# Designing a minibinder against a BglG family antiterminator

One arginine stands out at this site on a BglG family transcription antiterminator from Lactobacillaceae. It meets both helices of a 68-residue minibinder and the loop between them, through hydrogen bonds, salt bridges and packing. Every structure and outcome here comes from computer prediction, not from experiment.

Target sequence: MTIEKVINNNIVISRDEHQNELILMGRGLGFKAKRGAVIDMSKVEKIFRADSSEKLQQLSVLLNDITLEELEAASQILTQAKQILGECLSENELIALSDHIHNAIVRQNKGIALKNNLLWDIKRFYPQEFALGKLGLTLIAEKTGVKLDEDEAGFIALHLVEANMEKKVDDVDGMTRFIQEVIQILKYACRQEIDENSAYYYRFITHLKYLAQRVFKADLKDGQDEVMAKLVQKQYPTAYSHAKKVIDFIQQQYNCKLSADEYMYLTLHIEKLIRNTDHG

Starting binder: GDDDDNIVTPLLMAKFEIAVNAFVEQFRQIEDSGVSDDDAERQIRGFMRVLNAKRKQLKAEDRERRRQ

Folding the sequences together gives this model.
């Protein structure tokens, strides 16, 4: 294998025997290296495969900001999670957990606290994942020198709870049409301009991407308890009304049924979007 | 399904409201944070699971209280 591009001292891009693009990571792997140099495979610690040039670009950006110490901590957490929880975790989970750890360290270094308002409930309902989260704090401190508090153990625990729930989107054109249709319905229902430059709009679009995945893969949960959705309806009746129009459209167009959880989640996103648009 | 599982007393409703408000506050905090869009989605999905588990617990505790 030879280097096609050096990203940084620890990351290079190469190709396998089938011309598939690979990201190779290892301490010093890119140091003083040039395009065309033979890769020292004994230094390679992780290999990431890209399906496309677009995916490669996305992974390269994420991995460039993540340190090897953060990646190593995430890898050890996932190794312990596999041993304790019995789950096979993908490279996508390694990258996602590494990115999560990186952002937690950045916040910690800036003195920004992110409170975990459900920490007690996490300890109660997910004790194994919480124990792994606490082990994670120890591993992060050992590898990076940064001490994170117990709220972060809770965030890591939930990351592990969700680890096998995400599915890859295979139909970019279908997802784009889904998002465009939902936005059109929402704009008509709201009878107002939506600020497409706001952070809340990007959060909403990202949520729609994940919702589209669940709709297209028929990976929808049967939510039978409507009481929590009704509480959100009482608090945010306008946003709930808009969410219902969007959900009715999705259910009819895609012949599916969305759970009460999707009603709640969509209502909260729409509330943030319409409230911040009004206030500029 | 037992009919007792569907009963929502005024006390149970109040406990549901506290749980929902804690979740909504967590949602707002994450939305206003600097986390990536993908990380925000994953975290909020996790908190939704916690909310659902708490919902089940509160129902079970209320059913036990009513039977005493």
């Amino acid at each position: 294998m030879t280097i096609e591009k050096v990203i940084n001292n620890n990351i290079v891009i190469s190709r396998d025997e089938h011309q598939n693009e690979l990201i190779l990571m290892g301490r010093g792997l890119g140091f003083k290296a040039k395009r065309g140099a033979v890769i020292d495979m004994s230094k390679v610690e992780k290999i990431f495969r890209a399906d496309s040039s677009e995916k490669l670009q996305q992974l390269s950006v994420l991995l460039n900001d993540i340190t090897l110490e953060e990646l190593e901590a995430a890898s050890q957490i996932l190794t312990q999670a596999k041993q304790i929880l019995g789950e096979c975790l993908s490279e996508n989970e390694l990258i996602a957990l590494s990115d999560h750890i990186h952002n937690a360290i950045v916040r910690q270094n800036k003195g920004i606290a992110l409170k975990n308002n459900l920490l007690w409930d996490i300890k109660r309902f997910y004790p194994q994942e919480f124990a792994l989260g606490k082990l994670g704090l120890t591993l992060i401190a050992e590898k990076t020198g940064v001490k994170l508090d117990e709220d972060e153990a809770g965030f890591i625990a939930l990351h592990l709870v969700e680890a096998n729930m995400e599915k890859k989107v295979d139909d970019v054109d279908g997802m784009t049409r889904f998002i465009q249709e939902v936005i059109q319905i929402l704009k008509y229902a709201c009878r107002q301009e939506i600020d497409e430059n706001s952070a809340y709009y990007y959060r909403f679009i990202t949520h729609l991407k994940y919702l589209a995945q669940r709709v297209f893969k028929a990976d929808l949960k049967d939510g039978q308890d409507e009481v929590m959705a009704k509480l959100v309806q009482k608090q945010y009746p306008t946003a709930y009304s808009h969410a219902k129009k969007v959900i009715d459209f999705i259910q009819q167009q895609y012949n599916c049924k969305l759970s009460a959880d999707e009603y709640m989640y969509l209502t909260l996103h729409i509330e943030k979007l319409i409230r911040n648009t009004d206030h500029g | 399904g037992d009919d007792d599982d569907n009963i929502v007393t005024p006390l149970l409703m109040a406990k549901f409201e506290i749980a929902v408000n804690a979740f909504v506050e967590q949602f707002r905090q994450i939305e206003d944070s600097g986390v990536s869009d993908d990380d925000a989605e994953r975290q909020i999905r996790g908190f939704m699971r916690v909310l659902n588990a708490k919902r089940k617990q509160l129902k079970a505790e209320d059913r036990e209280r009513r039977r005493q």

That arginine is Arg203. Three-letter names refer to the target unless marked as the binder's, and all mutations are in the binder. Each variant is made from, and compared with, the working design, meaning the best so far.

## The loop and nearby helical turns

Problem: Aspartate 37, at the start of helix 2, forms a salt bridge with Arg203 and lies against Tyr202 and Thr206. What does mutating aspartate 37 to threonine do?

Solution: It is predicted to weaken binding, so aspartate stays. Threonine touches all three residues and hydrogen-bonds to Thr206, but the salt bridge goes, as does a bond from the binder's Ser33 backbone to Arg203. Negative charge probably matters here.

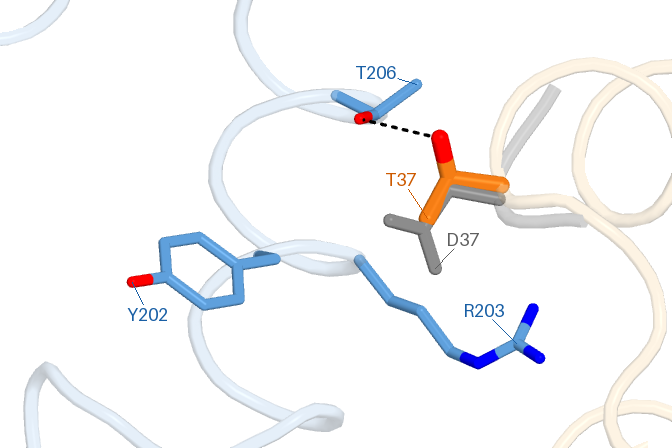
Aspartate 37 to threonine beside Tyr202, Arg203 and Thr206, with the old side chain gray, the new one orange and target residues blue. These views use one predicted model apiece and draw its polar contacts as dashes; the text follows the consensus of the predictions, so the two can differ.

Problem: Arginine 28 in helix 1 hydrogen-bonds to Tyr236, and the backbone of loop valine 35 bonds to Arg203. What happens on changing arginine 28 to asparagine and valine 35 to glutamine together?

Solution: The variant is predicted to bind more tightly and becomes the working design. Asparagine hydrogen-bonds to Lys272, while glutamine keeps the backbone bond and reaches Asn103. Removing a positive charge near a lysine may help, but neither mutation can be credited alone.

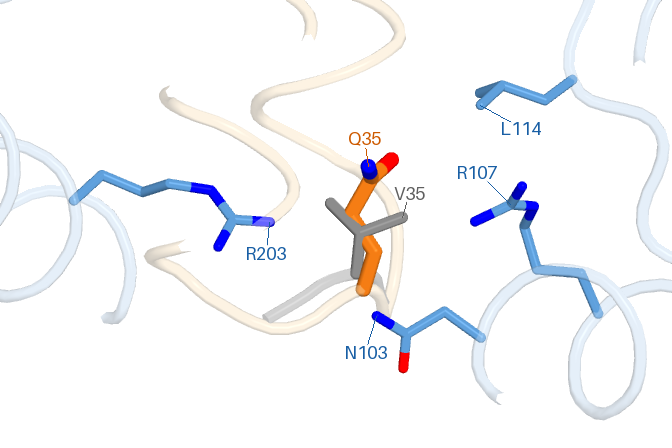
Valine 35 to glutamine, with Asn103, Arg107, Leu114 and Arg203.

Problem: In helix 2, glutamate 41 bonds to His207 and contacts Tyr210 and Tyr265. Arginine 45 pairs with Glu162 and lies near Tyr265 and Arg214. How does glutamate 41 to aspartate, with arginine 45 to lysine, fare?

Solution: The pair scores below the working design and is dropped. Aspartate keeps the His207 bond and lysine pairs with Glu166, but both lose Tyr265. Shorter reach may be the cause, though the two effects cannot be separated.

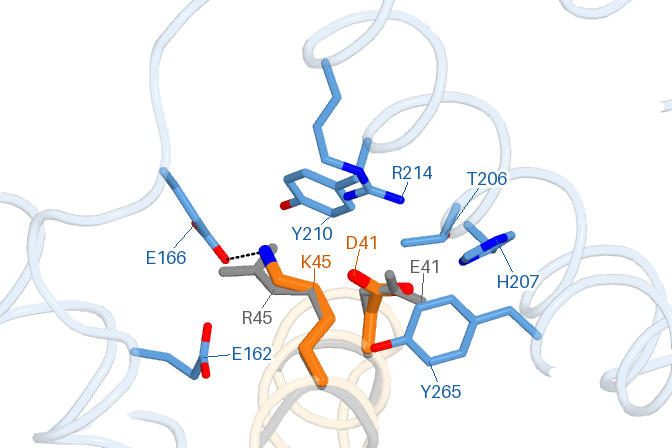
Glutamate 41 to aspartate and arginine 45 to lysine, with Glu162, Glu166, His207, Tyr210, Arg214 and Tyr265.

Problem: Glutamate 31, near the end of helix 1, rests against Arg203 and forms a salt bridge with it. What follows from glutamate 31 to tryptophan?

Solution: This variant is predicted to bind more weakly and is set aside. Tryptophan contacts Tyr200, Arg203, His269 and Lys272, with a backbone bond to Arg203, while the binder's Ala40 loses touch with that arginine. The large, rigid ring may fit awkwardly despite its wider contact.

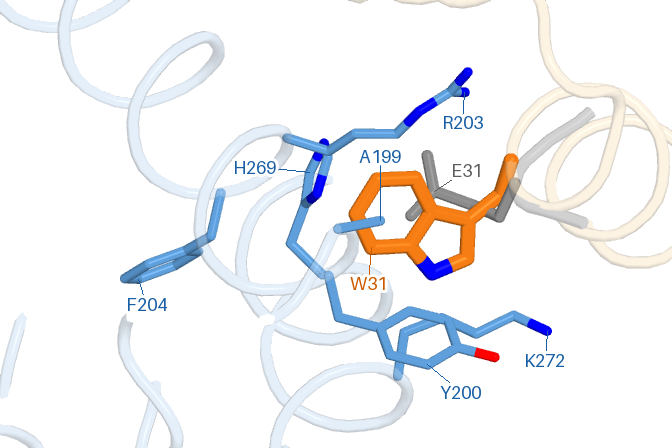
Glutamate 31 to tryptophan among Tyr200, Arg203, His269 and Lys272.

## Polar side chains along the interface

Problem: Glutamate 25 in helix 1 only grazes Asn117. What is the effect of glutamate 25 to aspartate?

Solution: It is predicted to be neutral and is not kept. Aspartate is equally marginal to the interface, so the lost length probably matters little.

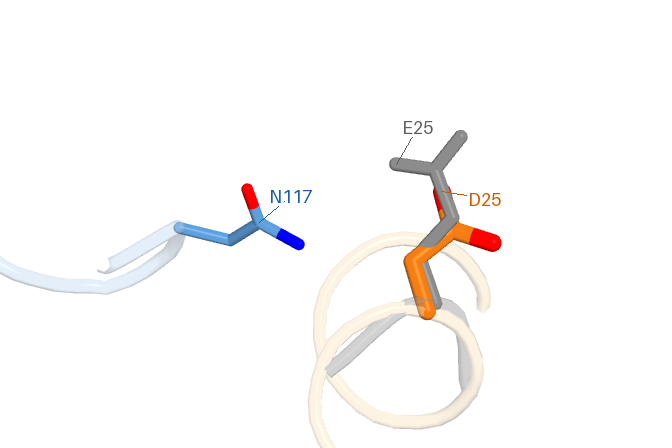
Glutamate 25 to aspartate near Asn117.

Problem: Aspartate 32 closes helix 1, hydrogen-bonding to Tyr200 and pairing with Lys272. How does aspartate 32 to tryptophan compare?

Solution: The variant scores about level, and aspartate remains. Tryptophan finds no stable contact, suggesting that the two polar links contribute little, perhaps because water competes for them.

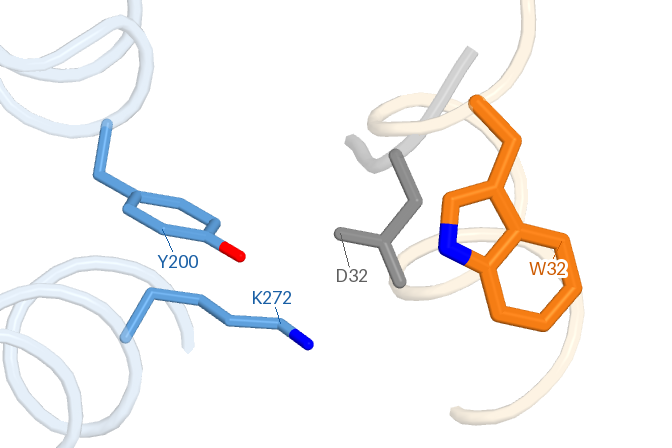
Aspartate 32 to tryptophan, with Tyr200 and Lys272.

Problem: Arginine 42 in helix 2 forms a salt bridge with Glu166. What does arginine 42 to isoleucine do?

Solution: Predicted binding is essentially unchanged, so the working design stands. Isoleucine lies against His159 and Glu162, and this packing may offset the lost charge pair.

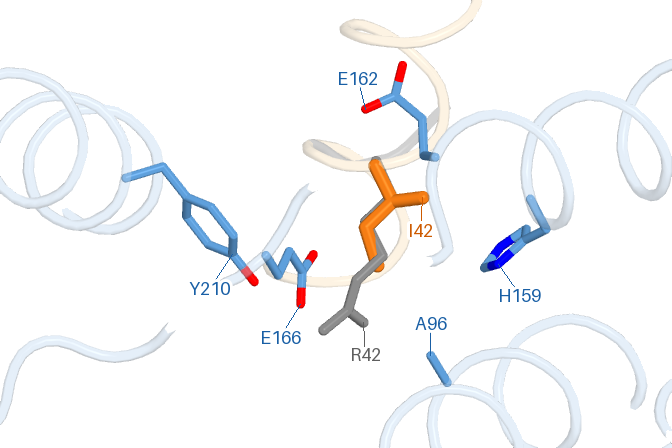
Arginine 42 to isoleucine, with His159, Glu162 and Glu166.

Problem: Glutamate 31 still pairs with Arg203. What happens with glutamate 31 to aspartate?

Solution: The mutation is predicted to be neutral and is not adopted. Aspartate keeps the salt bridge, adds a backbone bond to Arg203 and touches Lys272. The two acids appear interchangeable here.

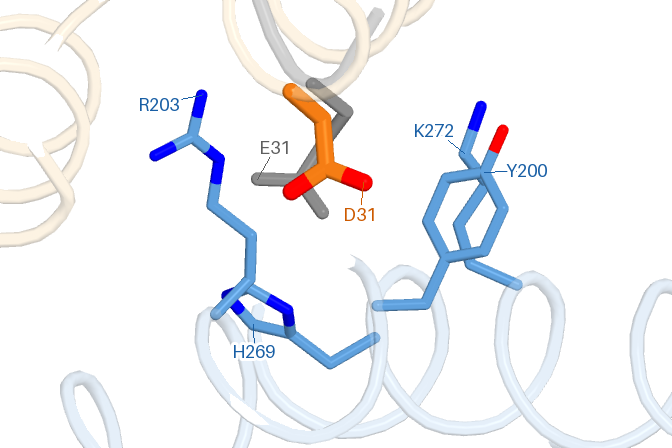
Glutamate 31 to aspartate, with Tyr200, Arg203, His269 and Lys272.

Problem: Serine 36 in the loop hydrogen-bonds to Asp99. How does serine 36 to asparagine fare?

Solution: It scores about the same, and serine stays. Asparagine merely brushes Leu62, Asp99 and Arg203, so the original bond seems dispensable.

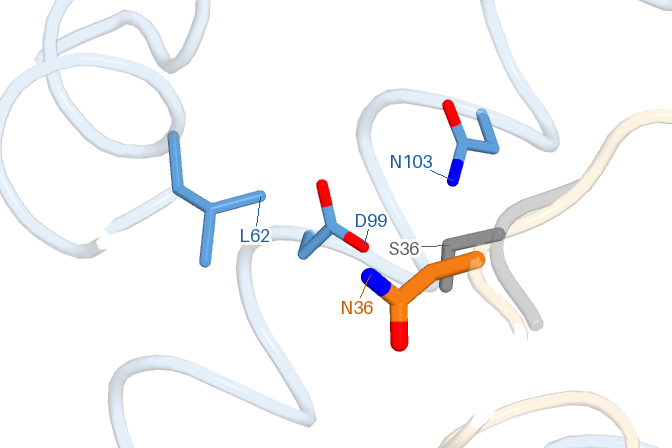
Serine 36 to asparagine near Leu62, Asp99 and Asn103.

## The flank by Leu118 and Phe125

Problem: Alanine 22 in helix 1 scarcely reaches Asn117 and Leu118. What comes of alanine 22 to tyrosine?

Solution: No real change in binding is predicted, and alanine is retained. The ring hardly engages either residue, so its bulk probably goes unused.

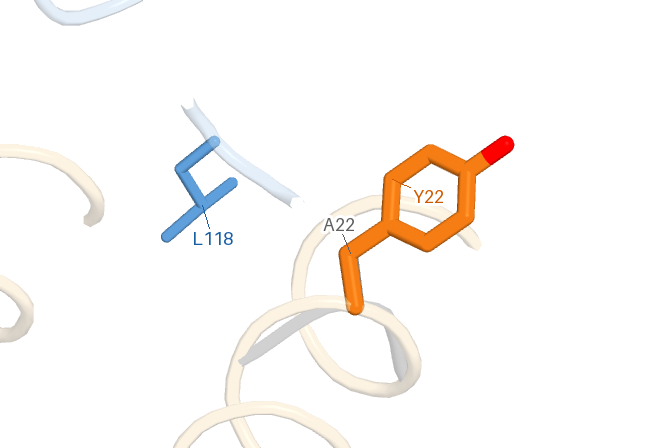
Alanine 22 to tyrosine near Leu118.

Problem: Alanine 53 in helix 2 sits against Phe125. What is the effect of alanine 53 to glycine?

Solution: It is predicted to be neutral and is left out. Glycine nearly loses Phe125, but the binder's Val50 now contacts that ring and may compensate.

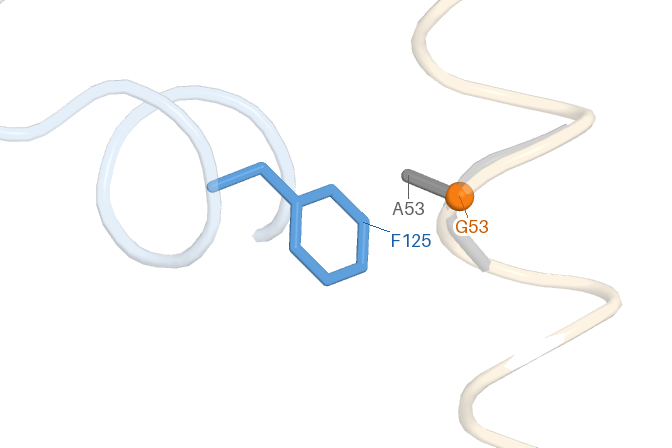
Alanine 53 to glycine beside Phe125.

Problem: Neighboring lysine 54 lies along Asp121 and Phe125, forming a salt bridge with the aspartate. What does lysine 54 to glycine do?

Solution: The variant scores on a par with the working design, which keeps its lysine. Only a faint touch on Phe125 survives, suggesting that the interface depends little on this side chain.

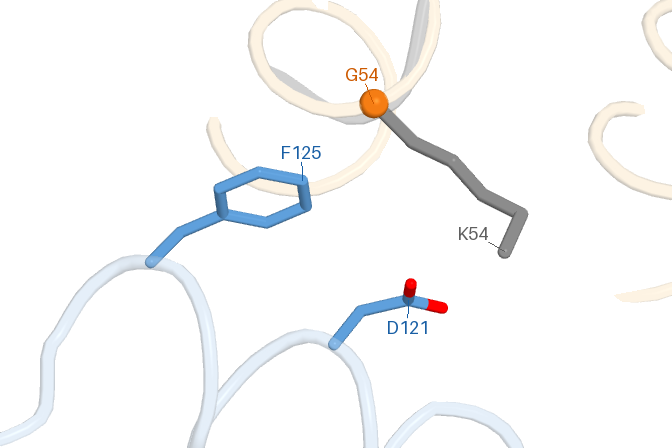
Lysine 54 to glycine, with Asp121 and Phe125.

## The patch around Asp225 and Asp261

Problem: Arginine 55 in helix 2 contacts Met228 and forms a salt bridge with Asp225. How does arginine 55 to serine compare?

Solution: It is predicted to strengthen binding and joins the working design. Serine hydrogen-bonds to Asp225 and still touches Met228. A small side chain may settle here more easily, though the contacts give no clear explanation.

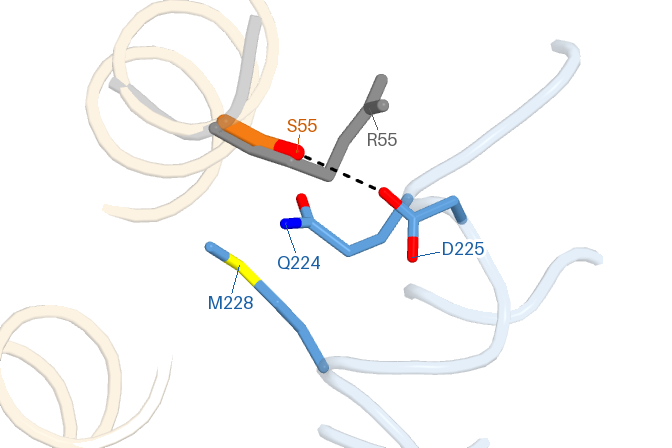
Arginine 55 to serine, with Gln224, Asp225 and Met228.

Problem: One turn earlier, asparagine 52 hydrogen-bonds to Asp261 and touches Gln224. What follows from asparagine 52 to histidine?

Solution: The mutation is predicted to be deleterious and is discarded. Histidine keeps the Asp261 bond but loses Gln224. The binder's Phe23 also leaves Met264, and its Gln57 stops bonding to Arg124, so the ring may nudge the helices out of place.

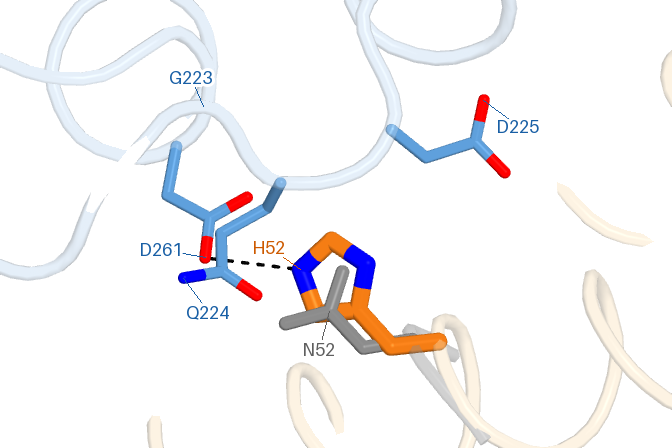
Asparagine 52 to histidine, with Gly223, Gln224, Asp225 and Asp261.

## The target-facing side of helix 1

Problem: In the current working design, glutamate 31 pairs with Arg203 and also touches Lys272. What does glutamate 31 to methionine do?

Solution: The variant is predicted to bind more tightly and becomes the working design. Methionine gives up the salt bridge but contacts Tyr200, Arg203, His269 and Lys272, with a backbone bond to Arg203. Tryptophan reached the same residues, so the difference is probably fit: a slim, flexible chain can mold itself between rings and long side chains.

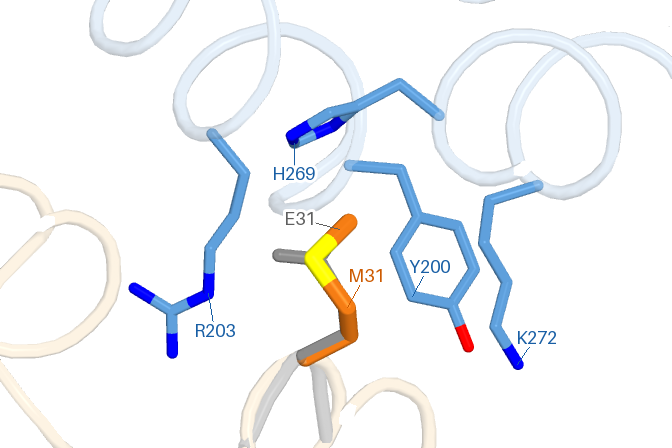
Glutamate 31 to methionine among Tyr200, Arg203, His269 and Lys272.

Problem: Asparagine 21 hydrogen-bonds to Gln235. How does asparagine 21 to glutamine fare?

Solution: It is predicted to be neutral, so asparagine stays. The longer amide only skims Gln235, implying that this bond is a minor one.

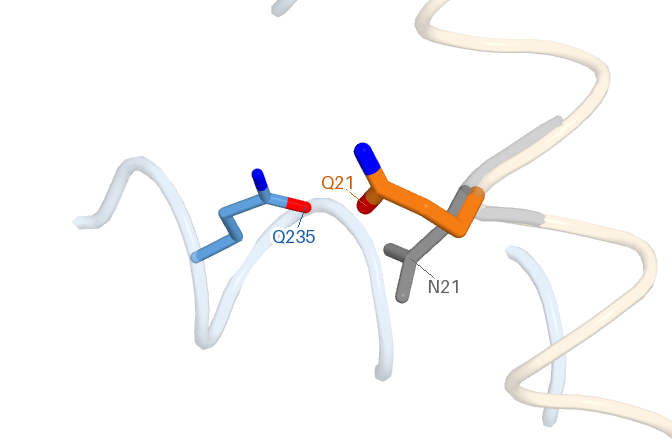
Asparagine 21 to glutamine beside Gln235.

Problem: Methionine 31 lies among Tyr200, Arg203, His269 and Lys272. What happens with methionine 31 to arginine?

Solution: The variant scores far below the working design, and methionine is kept. No reliable bound structure emerges, so its contacts are unknown. Repulsion from Arg203 and Lys272 is a plausible cause.

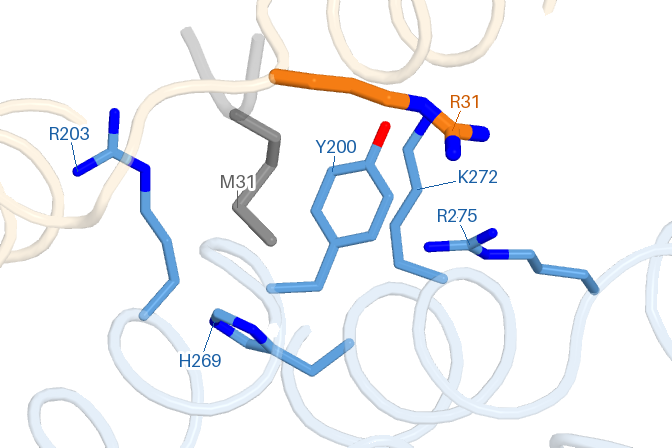
Methionine 31 to arginine, laid onto the earlier design's pose, with Tyr200, Arg203, His269, Lys272 and Arg275.

## The whole interface

The best design combines arginine 28 to asparagine, glutamate 31 to methionine, valine 35 to glutamine and arginine 55 to serine. It scores far above the start, with a confidently modelled interface.

Final binder: GDDDDNIVTPLLMAKFEIAVNAFVEQFNQIMDSGQSDDDAERQIRGFMRVLNAKSKQLKAEDRERRRQ

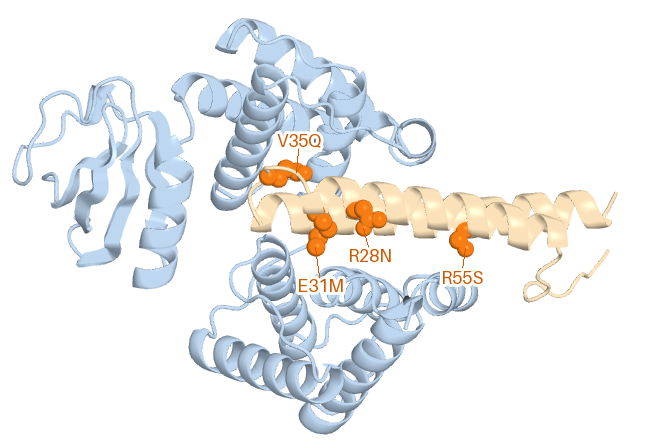
The final complex, with the target pale blue, the binder pale orange and side chains that differ from the start as orange spheres.

The predictions favor a binder that surrounds Arg203, with backbone hydrogen bonds from positions 30, 31, 33 and 35, an aspartate at 37 and a flexible, nonpolar methionine at 31. They also favor a small polar residue at 55 and asparagine at 52. Asparagine 28 with glutamine 35, and glutamate 41 with arginine 45, are each supported only as a pair.

Nonpolar packing carries much of the remaining modelled interface, although these positions are never mutated. The binder's Met13, Phe16, Val20, Phe23, Val24 and Phe27 cover a strip running from Val227 to Leu268. Its Phe47 and Val50 meet Leu118 and Leu158, and its Met48 meets Met264 and Tyr265.

The single substitutions tried at 21, 22, 25, 32, 36, 42, 53 and 54 make little predicted difference. The predictions argue against trading the acid at 37 for threonine, shortening 41 and 45 together, placing a ring at 31 or 52 and, above all, putting arginine at 31.